# Reshaping a nanobody against an SGNH hydrolase-type esterase

The target is an SGNH hydrolase-type esterase domain-containing protein from Acidobacteriota: MHRLSLFCLLLGTACIAQTSPPAPSNSAEADFAQAARYRQANEQLSAEVVFLGDSILDYWGSREGTWFAYPGWINRGIGGQTTQQMLLRERHDALDLHPKAIVLEGGGNDMRLGFSPEDIRDNFLTMGELAASHGIRVYVAEMTPVCDCVRPLTGLRTVARIRQLNDLLAAMCREKHWELLRFNAPLADANGLMRAELTVDGVHPKSAGYALLAPVVEQALASYRKRR

The starting binder is a nanobody: EVQLVESGGGLVQAGGSLRLFCAASGFTVSSYIMSWLRQAPGKRREWVALIAVVGVTNYADSVKDRFTISRDNAKNTVSLQMNSLKPEDTAIYFCAREDWPFGDSINPDYYYWGQGTQVTVSS

The site includes two target stretches, R112 to F115 and L153 to L156. The nanobody's CDR1 and CDR2 loops gather around target L113, CDR2 also covers target L156, and E98 in CDR3 forms a salt bridge with target R112. Numbering is sequential along each chain, not an antibody scheme.

All structures and binding outcomes here are computed predictions, and none comes from an experiment. Each round makes replacements in the best design so far, called the parent sequence.

## Round 1: L50M and S105E

With L50M and S105E, predicted binding is reduced. In the parent sequence, L50 in CDR2 rests against target G155 and L156, while S105 in CDR3 only grazes target Y59. The variant cannot be placed reliably, so the cause is unclear, and neither replacement is kept.

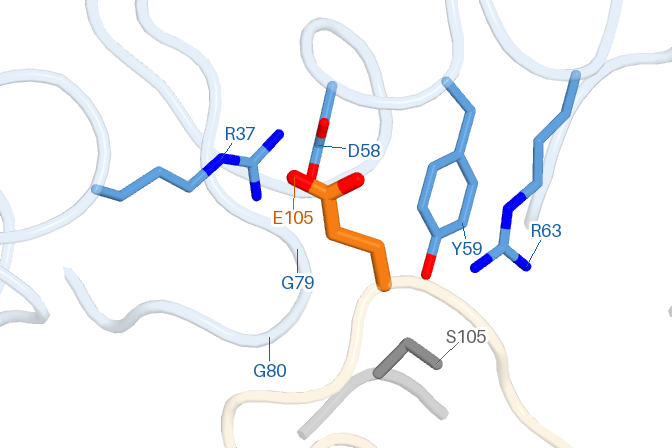
S105E is overlaid on the parent's pose near target Y59 and R63, with the old side chain gray, the new one orange and target residues blue. Only one of the repeated predictions is pictured each time, with dashes for its possible hydrogen bonds; the text goes by what most predictions agree on, which may be fewer bonds.

## Round 2: I33V, V54Q and D109E

Together, I33V, V54Q and D109E are predicted to boost binding, and this variant becomes the parent sequence. The smaller V33 in CDR1 keeps its contact with target L113 but lets go of R112, against which binder E98 now packs. In CDR2, Q54 still lies against target G114 and F115, and binder V53 and Q54 both gain backbone hydrogen bonds to target L113. E109 in CDR3, like the aspartate before it, only brushes target R151.

A closer backbone fit around target L113 may explain the gain, though no single replacement can take the credit.

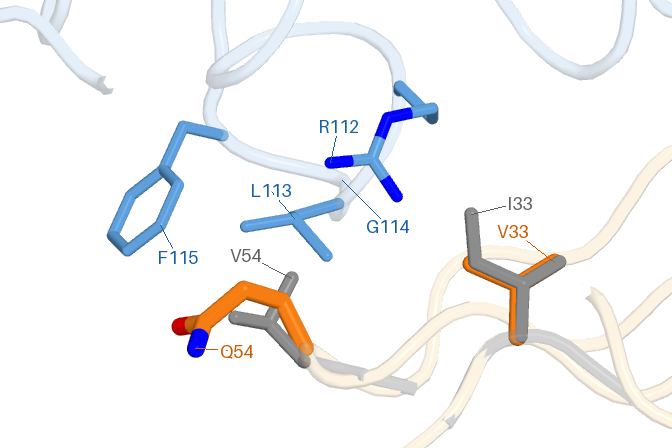
V54Q and I33V appear beside target R112, L113, G114 and F115, with the old binder overlaid on the new pose.

## Round 3: A52L, N58Q and F102M

The predicted effect of A52L, N58Q and F102M is strongly negative. In the parent's CDR2, A52 touches target L113, and N58 hydrogen-bonds to the backbone of target G155. F102 in CDR3 meets target A28 and F32. Longer side chains may crowd the CDR2 contact, but there is no dependable model of the variant complex to check this against.

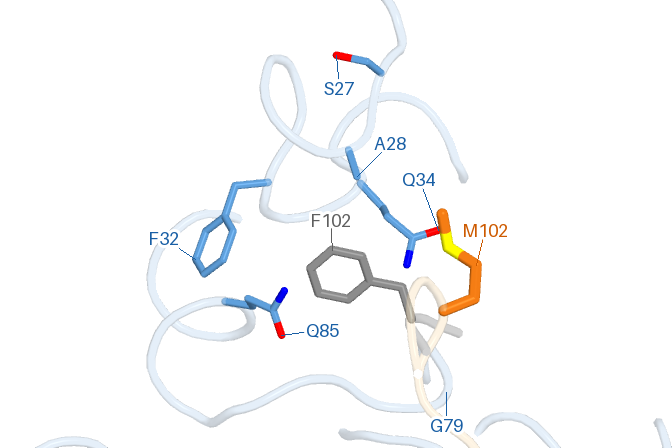
F102M is shown with target A28, F32 and Q34.

## Round 4: V33A and Y110W

V33A and Y110W are predicted to diminish binding sharply, and the binder's placement becomes uncertain. The parent's Y110, in CDR3, lies against target R151 and L153 and hydrogen-bonds to D201. Tryptophan is bulkier and lacks tyrosine's hydroxyl, while alanine at binder position 33 may be too short to reach target L113.

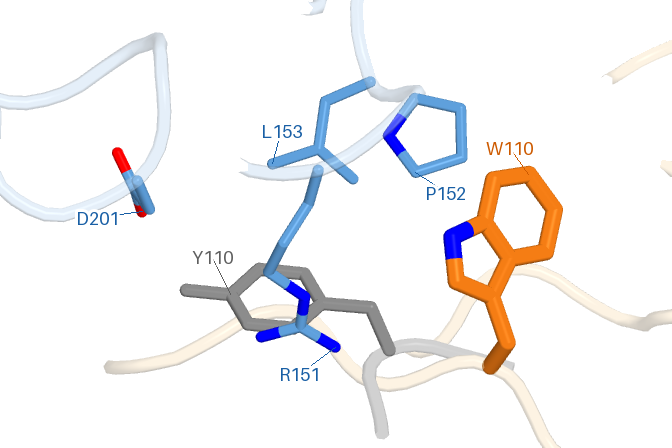
Y110W is shown among target R151, P152, L153 and D201.

## Round 5: Q54G and W100H

Predicted binding is greatly reduced by Q54G and W100H. The parent's W100, in CDR3, hydrogen-bonds to target N109 and nestles among R112, L153, V203 and H204. Histidine's smaller ring probably fills that space less well, and glycine could loosen the binder backbone that bonds to target L113. No trustworthy pose emerges to confirm either idea.

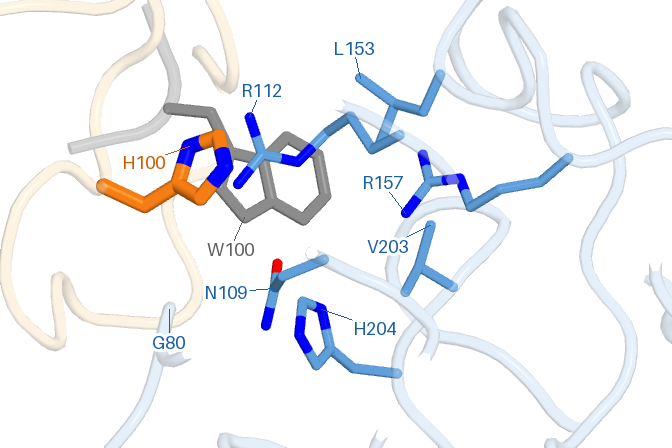
W100H is shown with target N109, R112, L153, V203 and H204.

## Round 6: V53L, V56N and P101Y

Combining V53L, V56N and P101Y has a negative predicted effect. In CDR2, N56 adds a hydrogen bond to the backbone of target G114, while L53 keeps its backbone bond to target L113 but no longer packs there. In CDR3, Y101 loses proline's faint touch on target G80.

The binder also shifts, losing the A52 contact and Q54 bond with target L113, and the N58 contact with target L156. The new hydrogen bond apparently cannot make up for this.

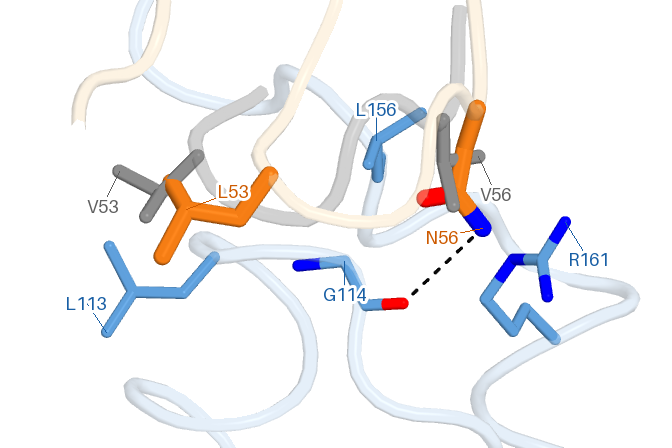
V56N and V53L are shown near target L113, G114 and L156.

## Round 7: W100H, D104N and Y110L

The CDR3 replacements W100H, D104N and Y110L are predicted to diminish binding severely, leaving no reliable pose. Asparagine removes the charge behind binder D104's salt bridge to target R63, leucine cannot copy tyrosine's hydrogen bond to target D201, and histidine offers less surface than tryptophan. Any of these could contribute.

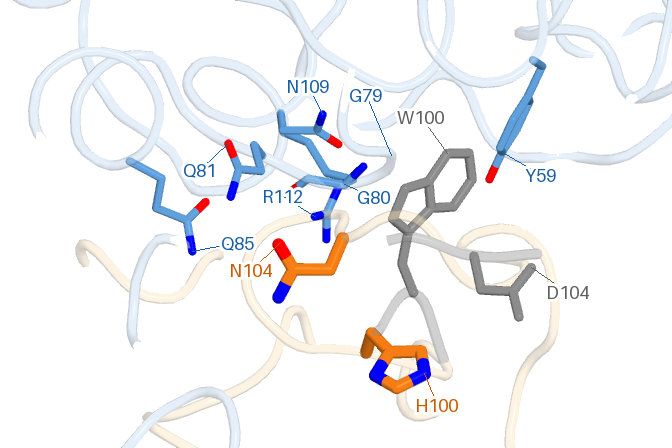
W100H and D104N are overlaid on the parent's pose near target Y59, G79, N109 and R112.

## Round 8: V33I and W100K

With V33I and W100K, predicted binding is reduced. The restored I33 touches target R112 again, but K100 finds no stable partner. The binder moves, and its P108, Y110 and Y111 lose their hydrogen bonds to target R151, D201 and P152, respectively. This suggests that the broad tryptophan ring helps position the rest of CDR3.

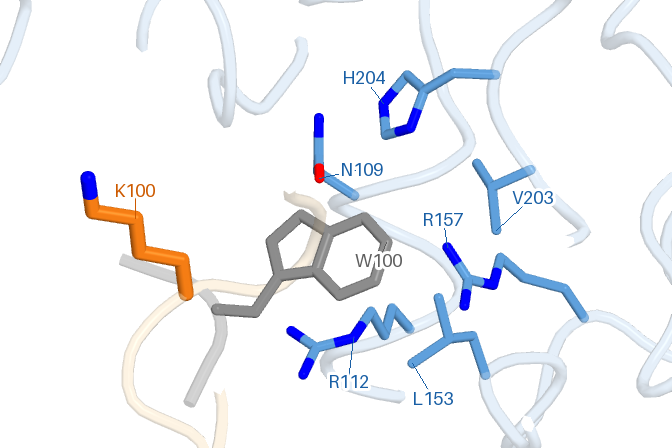
W100K is shown with target N109, R112, L153 and R157.

## Round 9: N58E and W100D

For N58E with W100D, the predicted effect is negative. Binder E58 trades the hydrogen bond to target G155 for a salt bridge with R161, while D100 makes no lasting contact. In the shifted pose, binder P101 reaches target R112, and binder F102 reaches target Y59 and N109. These gains seem insufficient to replace what tryptophan and asparagine provide.

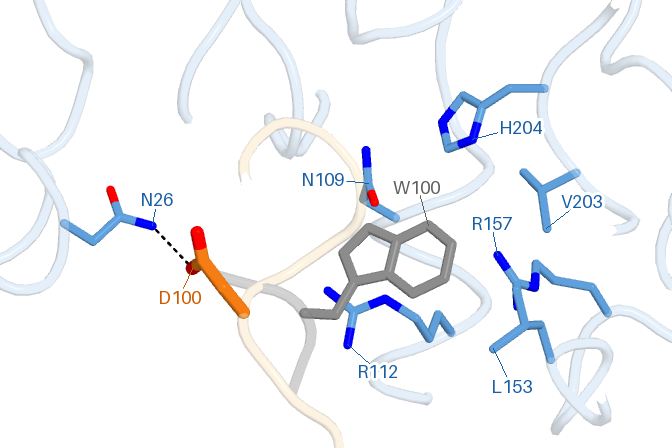
W100D is shown with target N109, R112, R157 and V203.

## Round 10: D104N and Y110L

D104N and Y110L are predicted to diminish binding. N104 loses the salt bridge to target R63, and L110 loses hold of target R151, L153 and D201. As the pose changes, binder W100 also slips off target V203. The drop is smaller than in round 7, which differs only by W100H, suggesting that histidine adds harm of its own.

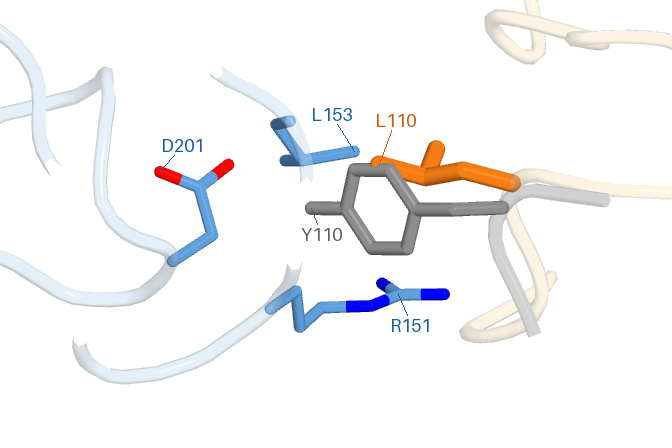
Y110L is shown beside target R151, L153 and D201.

## Round 11: Q54D, G103F and Y110L

Predicted binding is sharply reduced with Q54D, G103F and Y110L, and the complex cannot be modelled with confidence. The parent's G103, in CDR3, bonds backbone to backbone with target G79, a close approach that a phenyl ring could obstruct. Aspartate also brings a charge toward target G114 and F115, and the tyrosine is missing again, so the causes cannot be separated.

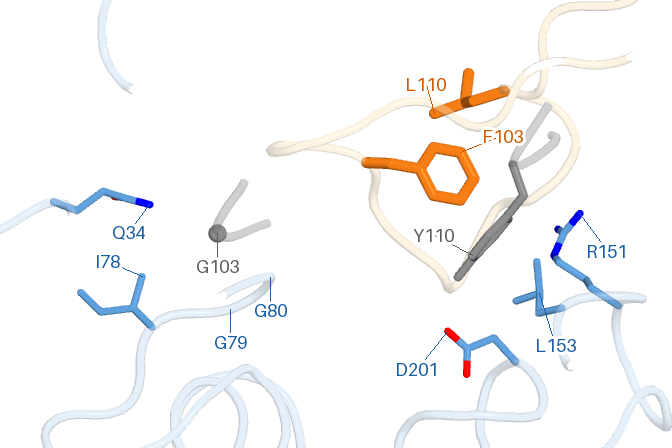
Y110L and G103F are overlaid on the parent's pose near target G79, R151, L153 and D201.

## Round 12: Q54G and F102N

Q54G and F102N have a strongly negative predicted effect. Polar asparagine is a poor substitute for phenylalanine against target A28 and F32, and glycine may again make CDR2 too flexible beside target L113. Without a credible pose, both remain inferences.

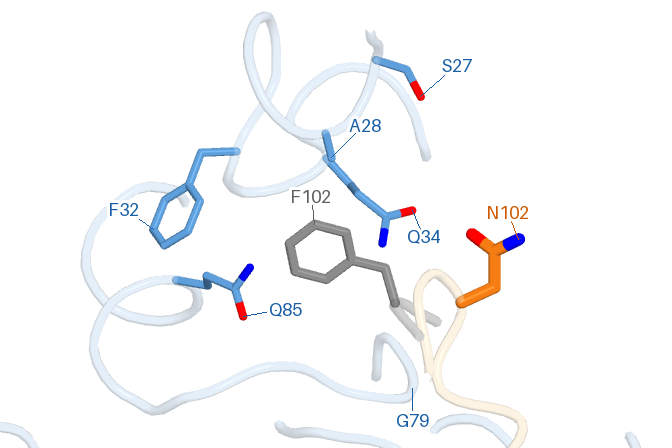
F102N is shown with target A28, F32 and Q34.

## Round 13: F102V and D104K

With F102V and D104K, predicted binding is improved, and both enter the parent sequence. V102 gives up target A28 and F32 and only skims Q34 and G79. K104 exchanges the salt bridge to target R63 for a backbone hydrogen bond, and lies against target R37 despite their like charges. Binder W100 gains a contact with target R157.

These contacts do not readily explain the gain, but they suggest that neither the phenyl ring nor the salt bridge is essential.

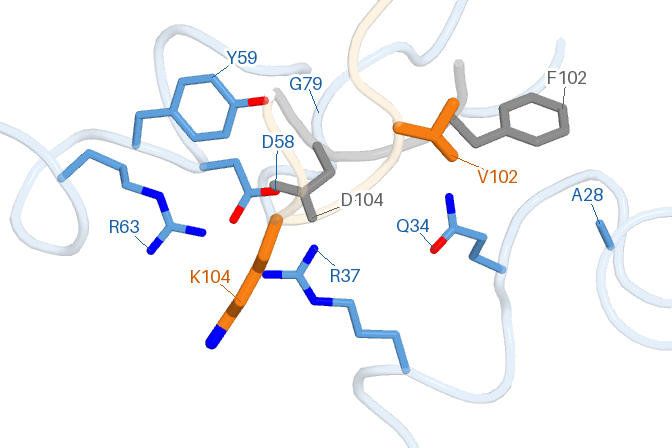
F102V and D104K are shown near target Q34, R37, R63 and G79.

## Round 14: V53F, K104W and S105I

V53F, K104W and S105I are predicted to diminish binding greatly, so the parent sequence stands. F53 still touches target L113 but loses its backbone bond. W104 leaves target R37 and R63 for A28 and Q34, and I105 loses serine's light contact with target Y59 and R63.

In the displaced pose, binder Q54 loses target L113 and G114, while binder W100 gains contact with target L113 but loses its bond to N109. The added bulk may push both loops out of place.

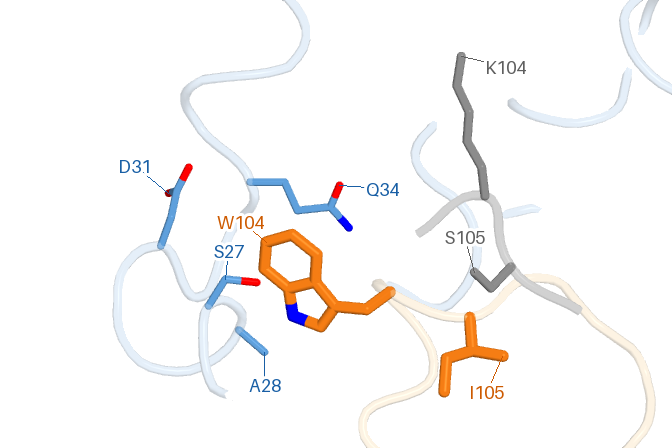
K104W and S105I appear near target A28, D31 and Q34, with the old binder overlaid on the new pose.

## The final design: I33V, V54Q, F102V, D104K and D109E

The best design combines the replacements from rounds 2 and 13: EVQLVESGGGLVQAGGSLRLFCAASGFTVSSYVMSWLRQAPGKRREWVALIAVQGVTNYADSVKDRFTISRDNAKNTVSLQMNSLKPEDTAIYFCAREDWPVGKSINPEYYYWGQGTQVTVSS

Its predicted binding is greatly improved over the start, and its interface is modelled with confidence.

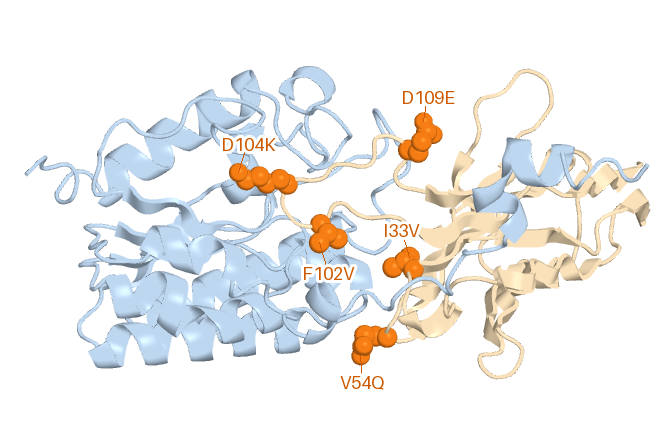
The final complex shows the target in pale blue, the binder in pale orange and the side chains that differ from the start as orange spheres.

## What this target wants

Because the replacements come in groups, preferences at single positions are inferred. Around target L113 to F115, G155 and L156, the predictions favor small to medium hydrophobic binder residues (V33, L50, A52, V53 and V56), supported by hydrogen bonds from N58 and the backbones of V53 and Q54.

In CDR3, they favor tryptophan at 100 for broad packing, tyrosine at 110 to bond with target D201, and probably glycine at 103. Binder E98, I106, P108 and Y111 also carry contacts but are never varied. Positions 102 and 104 allow some freedom, with valine and lysine the best pair tried.

The predictions disfavor extra bulk at binder positions 52 and 53, glycine at 54, and the loss of W100 or Y110. They also disfavor gaining a hydrogen bond or salt bridge at the cost of the existing fit.